Q: How does a binder grip a site where exposed hydrophobic side chains lie among positively charged lysines? The target is a core-binding (CB) domain-containing protein from Bacteroidota, and the binder is a nanobody.

Target sequence: MIKNERKYVEWIEKNEGISKHEMASAIKSLKSISILIGEDLSEKNLFNDNCIEIISKKLRGLKNEKSISNYKVVLRHYVNMVENLRATTSANTK

Starting nanobody: EVQLQESGGGLVQAGGSLRLSCAASGSSFPFEYSGWYRQAPGKQREVVAVIFDDGELIYVDSVKGRFTISRDNAKNTVYLQMNSLKPEDTAVYYCNVMLPNPDGEEEWGKGTLVTVSS

Backbone model:
Amino acid sequence: MIKNERKYVEWIEKNEGISKHEMASAIKSLKSISILIGEDLSEKNLFNDNCIEIISKKLRGLKNEKSISNYKVVLRHYVNMVENLRATTSANTK
Amino acid sequence: EVQLQESGGGLVQAGGSLRLSCAASGSSFPFEYSGWYRQAPGKQREVVAVIFDDGELIYVDSVKGRFTISRDNAKNTVYLQMNSLKPEDTAVYYCNVMLPNPDGEEEWGKGTLVTVSS
């Protein structure tokens, strides 16, 4: 399962140059990663660069480096979304 | 309510082939995805192959080129063609489906044993 799926779709369209035609592919890539590692993806386990590396390490037993490199793109976009949500929340407290 | 029935498991010599079938009942629509997982003795269940509603496929690299997942929507059945079988493919194979939203739940079969002897 992909937590914050609607926020992710809005984020990548607005901020990552992903068109509406590409949304389904981006979401399927996240779902594929979740299926491959056997874990939900959320702000709890995908919120910074270290999380991307932890997930990539789990994928290395299952997929080649080219596939993992492609998966890292959608993981990076998710992290960018989480970082923005956290930055926006901090700014609003003042 | 969705129920899954696997068939096609058995004993086969290394290099042989088997075709697993998973018939789904209680649903009239394509699943968000459906697929095959396996669990070898003493190991965690792992994904083998998945097919999405739009036909996109996932394979783990260890089976890519040897296994083929396919689907027959009219029969509500998912298949796994397993060629060039190896002893390390020995496991209980489970089919699963992901129900489309709003349910968002996975349903699992009971499993079918595949044993590959050298």

A: It has to cover the greasy surface without stranding those charges away from water or a partner. The starting nanobody lays framework and CDR side chains over the target's helical Ile35 and Leu36, and sets carboxylates against target Lys28, Lys31 and Lys63. Every structure and binding verdict here is computed, not measured. Numbering runs sequentially along each chain and follows no antibody scheme.

Q: Take binder phenylalanine 52 to leucine, aspartate 54 to arginine and tyrosine 59 to arginine, all in CDR2. Is this mutant predicted to bind more or less tightly than the start?

A: Far less tightly. Originally Phe52 rests against target Lys28, Asp54 forms a salt bridge with it, and the backbone of Tyr59 hydrogen-bonds to target Lys63. The mutant cannot be placed reliably. An arginine facing a lysine plausibly brings repulsion, but no single substitution can be blamed.

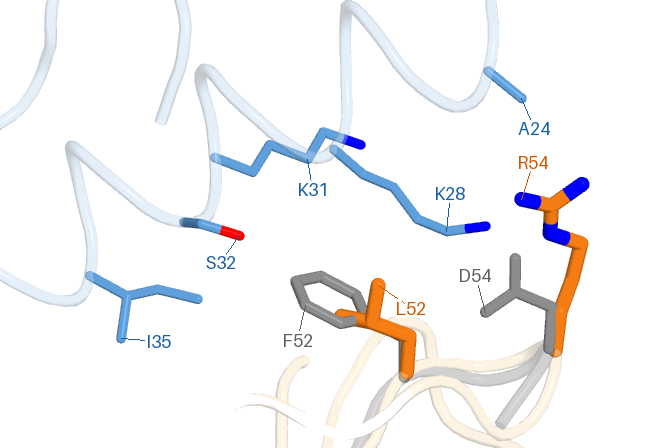
Phenylalanine 52 to leucine and aspartate 54 to arginine, overlaid on the earlier pose, with old side chains gray, new ones orange, and target residues including Lys28 and Ile35 blue. Here and below, any dashes link polar atoms that lie close in one sampled model; only those that persist from model to model count as bonds in the text.

Q: Would predicted binding suffer with isoleucine 58 to leucine, in CDR2?

A: No, it improves greatly, and this becomes the best design so far. Ile58 touches target Ser32 and Leu36, while Leu58 reaches target Ile35 as well. Leucine branches farther from the backbone, which may let it fit the helix more comfortably.

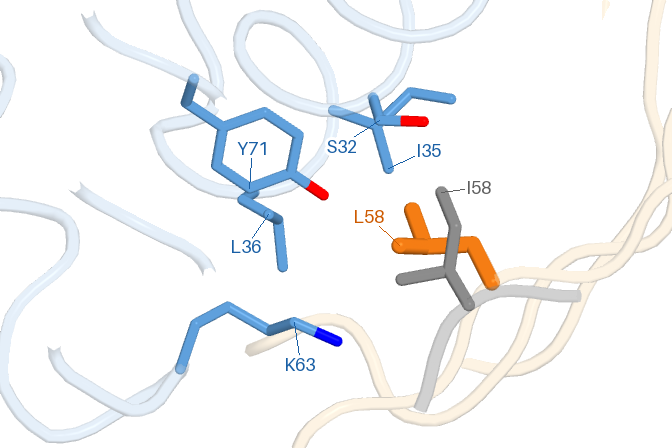
Isoleucine 58 to leucine, beside target Ser32, Ile35 and Leu36.

Q: With Leu58 kept, what affinity change is expected from glutamate 56 to aspartate in CDR2, plus methionine 98 to arginine and glutamate 106 to glutamine in CDR3?

A: An increase, so all three are carried forward. Glu56 merely leans on target Lys28, whereas Asp56 forms a salt bridge with it. Met98 has no lasting contact, but Arg98 lies against target Met1 and pairs with target Asp40. Position 106 stays out of the interface. The new charge pairs probably help, though their contributions cannot be separated, and the gain comes despite binder Lys64 now sitting near target Lys63.

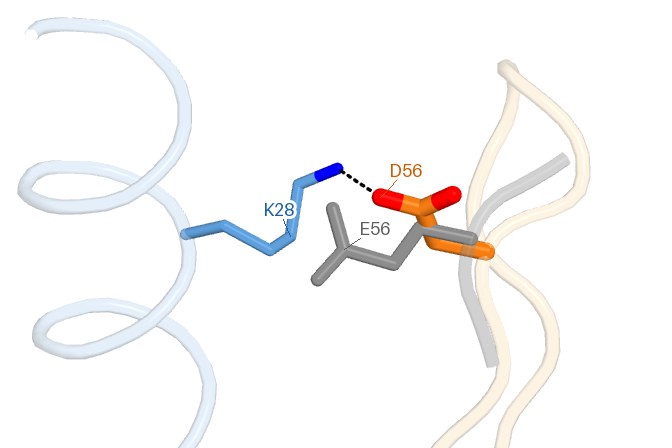
Glutamate 56 to aspartate, beside target Lys28.

Q: Is a mutant with tyrosine 33 to leucine in CDR1, phenylalanine 52 to methionine and tyrosine 59 to leucine predicted to be better, worse or the same as the best design so far?

A: Much worse. Leu33 still meets target Met1 and Ile35, and position 59 keeps its backbone hydrogen bond. The visible change is at 52, where phenylalanine presses on target Lys28 and Ile35 but methionine only grazes Ser32 and Ile35. Losing the ring is a reasonable suspect, although it is not isolated here.

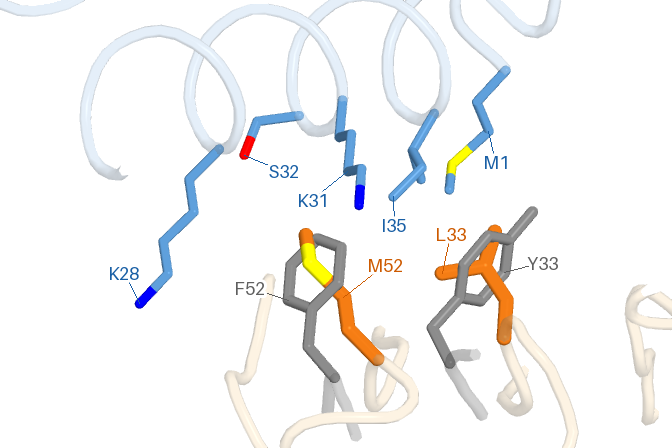
Phenylalanine 52 to methionine and tyrosine 33 to leucine, near target Met1, Lys28 and Ile35.

Q: Does leucine 58 to phenylalanine make modelled binding tighter or weaker?

A: Far weaker. Leu58 nestles against target Ser32, Ile35 and Leu36, and with phenylalanine no trustworthy arrangement of the complex emerges. The rigid ring may be too large for that space.

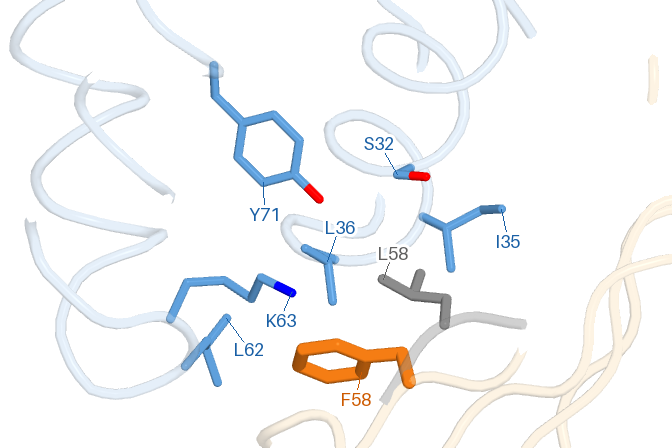
Leucine 58 to phenylalanine, with target Ser32, Ile35, Leu36 and Tyr71.

Q: Would going back, leucine 58 to isoleucine, harm predicted binding?

A: Yes, severely. In this background isoleucine touches the same target Ser32, Ile35 and Leu36 as leucine, so the contacts do not explain the loss. The result agrees with the earlier gain, however, and suggests that side-chain shape matters here.

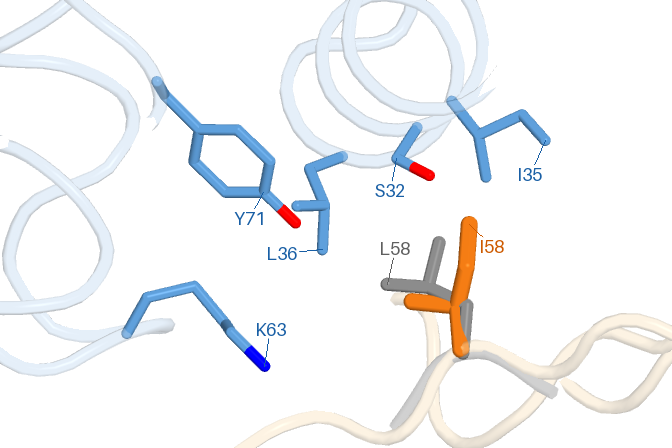
Leucine 58 to isoleucine, against target Ser32, Ile35 and Leu36.

Q: What is the expected affinity change for serine 28 to leucine and phenylalanine 29 to serine in CDR1, with aspartate 53 to asparagine in CDR2?

A: None to speak of, and the substitutions are not kept. None of these positions holds a stable contact before or after. Asp53 pairs with target Lys28 in the starting design, but no longer does in the best design so far.

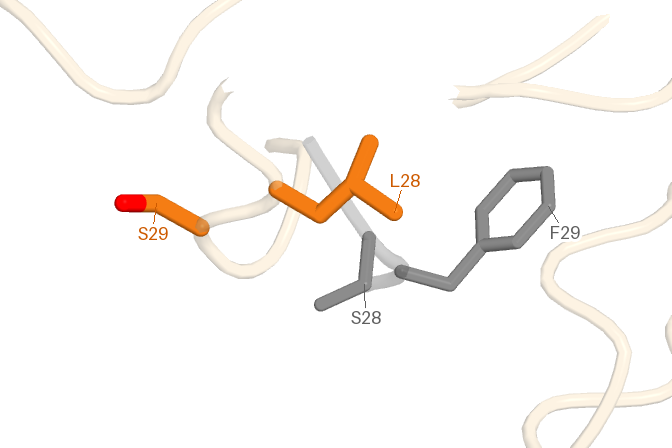
Serine 28 to leucine and phenylalanine 29 to serine, with no target residue close enough to draw.

Q: How does the prediction compare for valine 50 to tryptophan, aspartate 54 to asparagine and aspartate 56 to tyrosine, all in CDR2?

A: It is much worse. Trp50 touches target Ile35 as valine does, but the salt bridges to target Lys28 disappear. Asn54 only brushes that lysine, and Tyr56 hardly reaches target Ser32. Lost charge and added bulk could both contribute.

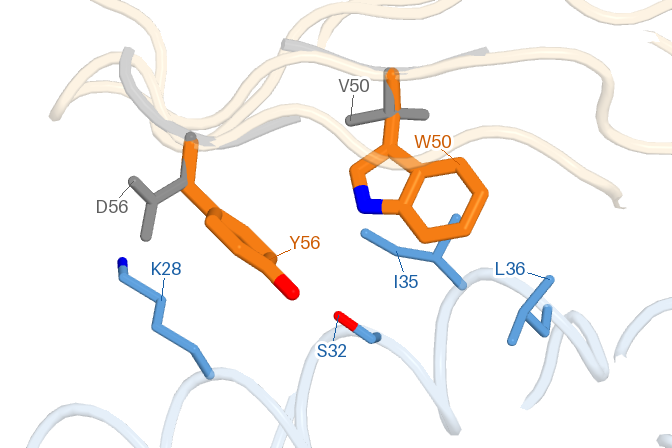
Valine 50 to tryptophan and aspartate 56 to tyrosine, near target Lys28, Ser32 and Ile35.

Q: Should glutamate 32 to phenylalanine, in CDR1, bind more or less strongly?

A: Less strongly, by prediction. Glu32 touches target Met1 and forms a salt bridge with target Lys31. Phenylalanine lies against both but cannot pair with the charge, and a large nonpolar ring may suit this spot poorly.

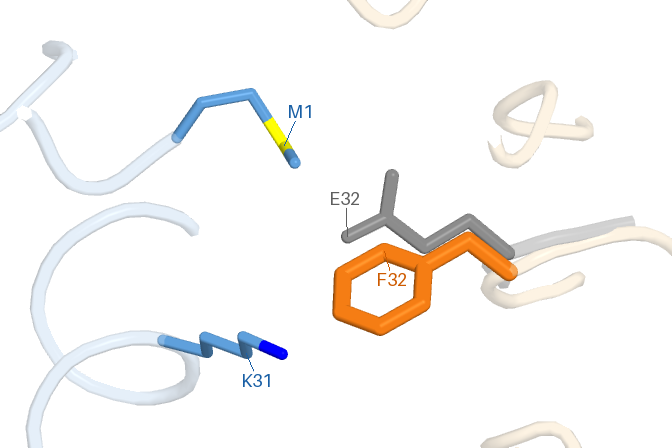
Glutamate 32 to phenylalanine, beside target Met1 and Lys31.

Q: Would computed binding suffer from aspartate 54 to glutamine, aspartate 56 to glutamate and leucine 58 to isoleucine?

A: Yes, heavily. Positions 54 and 56 let go of target Lys28, as does binder Phe52, and Ile58 keeps target Ser32 and Ile35 but loses Leu36. Isoleucine is very damaging alone, so the cost of the lost salt bridges is uncertain.

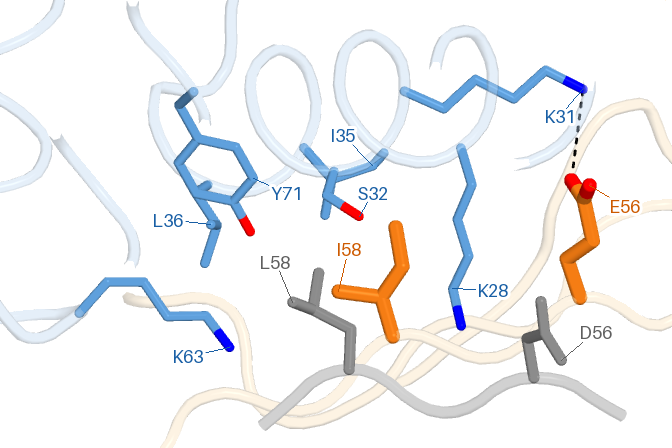
Leucine 58 to isoleucine and aspartate 56 to glutamate, with target Lys28, Ser32, Ile35 and Leu36.

Q: What change in affinity is expected for glutamate 32 to aspartate?

A: Essentially none, and Glu32 stays. The shorter side chain loses steady contact with target Met1 and Lys31, so that salt bridge appears dispensable. Phenylalanine's penalty therefore more likely reflects its bulk or the removal of negative charge from the area.

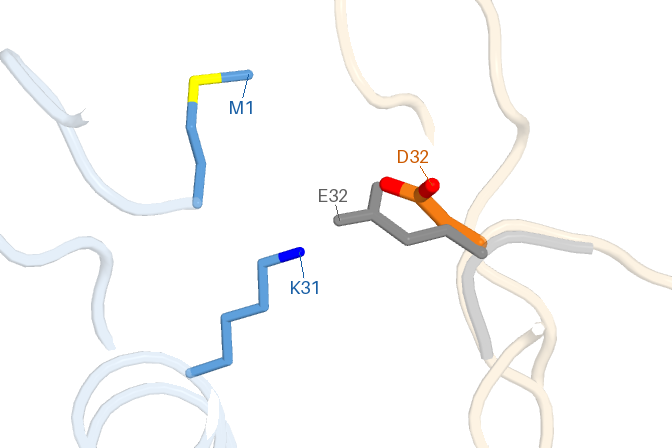
Glutamate 32 to aspartate, near target Met1 and Lys31.

Q: Is the prediction better, worse or unchanged for tyrosine 33 to glutamine, valine 50 to serine and aspartate 56 to glutamine?

A: Worse. Gln33 keeps target Ile35 but loses Met1, Ser50 only skims the Ile35 that valine covers, and Gln56 touches target Lys28 without a salt bridge. Hydrophobic cover and charge pairing shrink together, and either might be responsible.

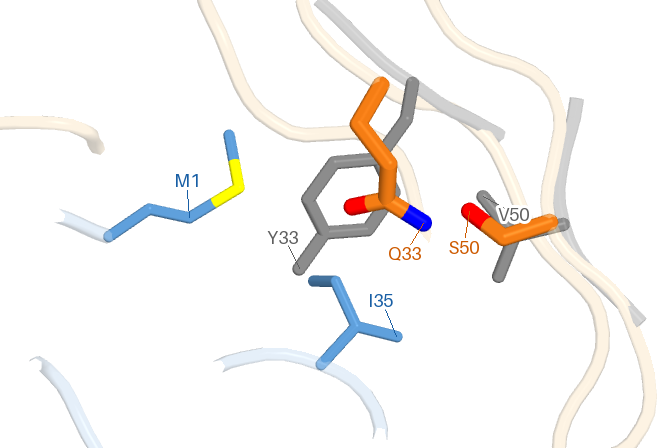
Tyrosine 33 to glutamine and valine 50 to serine, beside target Met1 and Ile35.

Q: Does valine 50 to tyrosine strengthen or weaken predicted binding?

A: It weakens it sharply. Both residues contact target Ile35, so the contacts offer no explanation. Crowding is plausible, and would also fit the poor showing of the mutant containing Trp50.

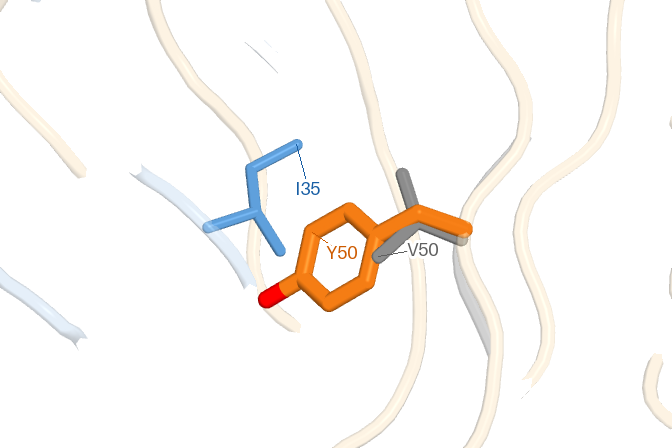
Valine 50 to tyrosine, next to target Ile35.

Q: Would modelled binding suffer with phenylalanine 52 to threonine?

A: Yes, it drops. The ring spans target Lys28 and Ile35, while threonine scarcely reaches Ile35. Binder Glu32 and Asp54 also lose their salt bridges, and binder Val47 slips off Ile35, which suggests the ring helps seat its neighbours.

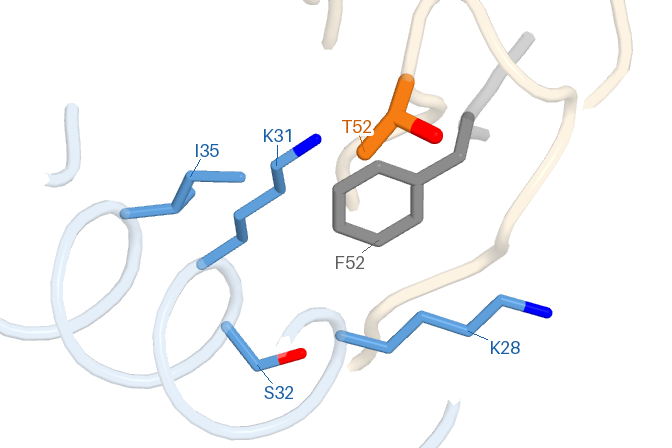
Phenylalanine 52 to threonine, with target Lys28, Lys31 and Ile35.

Q: What is the expected effect on affinity of serine 34 to methionine, in CDR1?

A: Little or none, so serine remains. Neither side chain engages the target consistently, and the extra hydrophobic surface apparently has nothing there to cover.

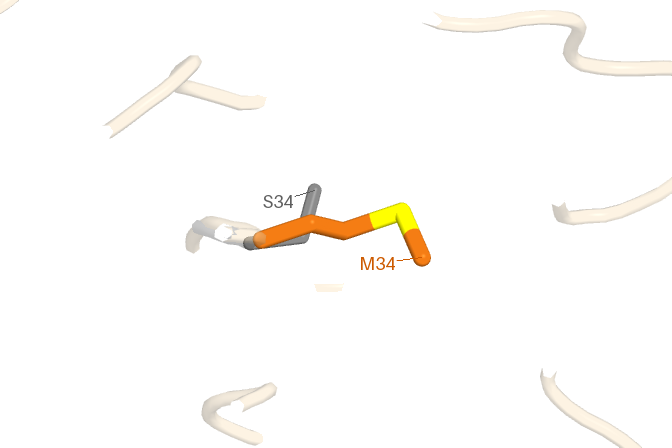
Serine 34 to methionine, with no target residue near enough to show.

Q: Is phenylalanine 52 to glutamate predicted to beat, match or trail the best design so far?

A: It trails by a wide margin, with no dependable binding position. A carboxylate might seem attractive near target Lys28, but the ring it replaces also covers target Ile35. The position probably needs a nonpolar surface more than a charge.

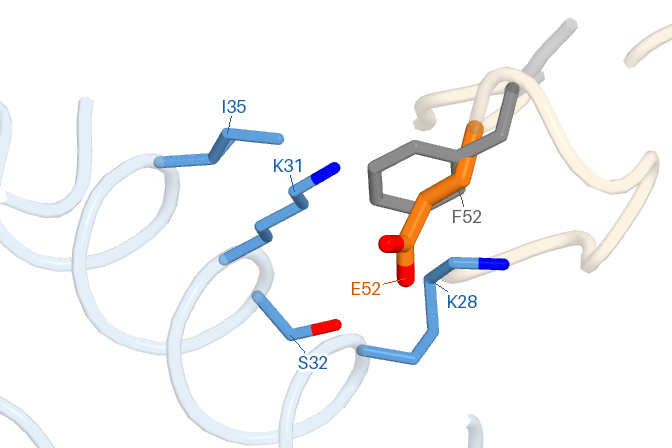
Phenylalanine 52 to glutamate, overlaid on the earlier pose beside target Lys28 and Ile35.

Q: With tyrosine 33 to phenylalanine, phenylalanine 52 to leucine and leucine 58 to alanine, is binding expected to be tighter or looser?

A: Far looser. Phe33 leaves target Met1 and Ile35, Leu52 moves from target Lys28 toward Ser32 and Leu36 while keeping Ile35, and Ala58 retains only a faint touch on Leu36. The whole nanobody shifts, bringing its Tyr37 to target Ile35 and Gly38 and its Val47 from Ile35 to Leu62. It gives up its Asp56 salt bridge and Tyr59 backbone hydrogen bond. The smaller side chains may no longer hold the original alignment.

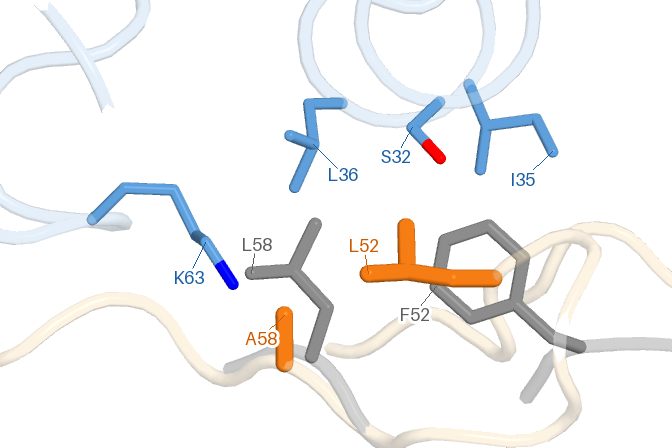
Phenylalanine 52 to leucine and leucine 58 to alanine, with the old binder overlaid on the new pose near target Ser32, Ile35 and Leu36.

Q: Which design comes out best overall?

A: The one combining isoleucine 58 to leucine, glutamate 56 to aspartate, methionine 98 to arginine and glutamate 106 to glutamine. It is predicted to bind far better than the start, with a confidently modelled interface.

Its sequence is: EVQLQESGGGLVQAGGSLRLSCAASGSSFPFEYSGWYRQAPGKQREVVAVIFDDGDLLYVDSVKGRFTISRDNAKNTVYLQMNSLKPEDTAVYYCNVRLPNPDGEQEWGKGTLVTVSS

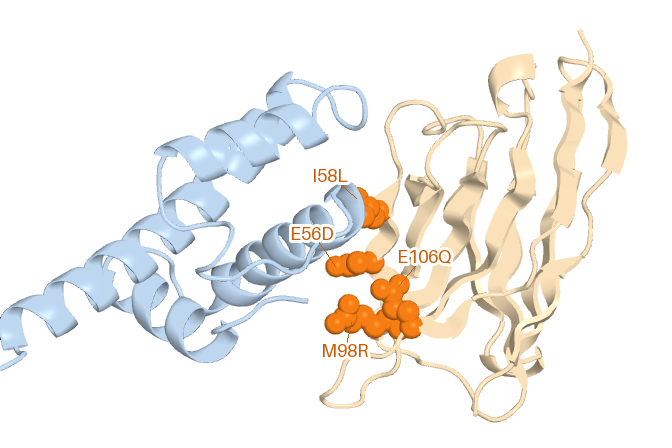
The whole final complex, with the target pale blue, the binder pale orange and side chains that differ from the start as orange spheres.

Q: What does this target want from a binder?

A: The predictions favor closely fitted hydrophobic cover over target Ile35 and Leu36. On the binder, that means leucine at 58, a phenylalanine ring at 52 and a compact valine at 50, flanked by Tyr33 and Val47.

Around that centre they favor complementary charges, with Asp54 and Asp56 facing target Lys28 and Arg98 facing target Asp40, although the evidence for these comes only from combined substitutions. Either acidic residue serves at binder position 32. The binder's Tyr59 backbone, Val60 and Asp61 hold the target loop from Leu62 to Asn64, but no mutant isolates their worth.

The changes to avoid in the binder are aromatic bulk at 32, 50 or 58, isoleucine at 58, and a small polar or acidic residue at 52. Removing the aspartates that face target Lys28 also looks risky.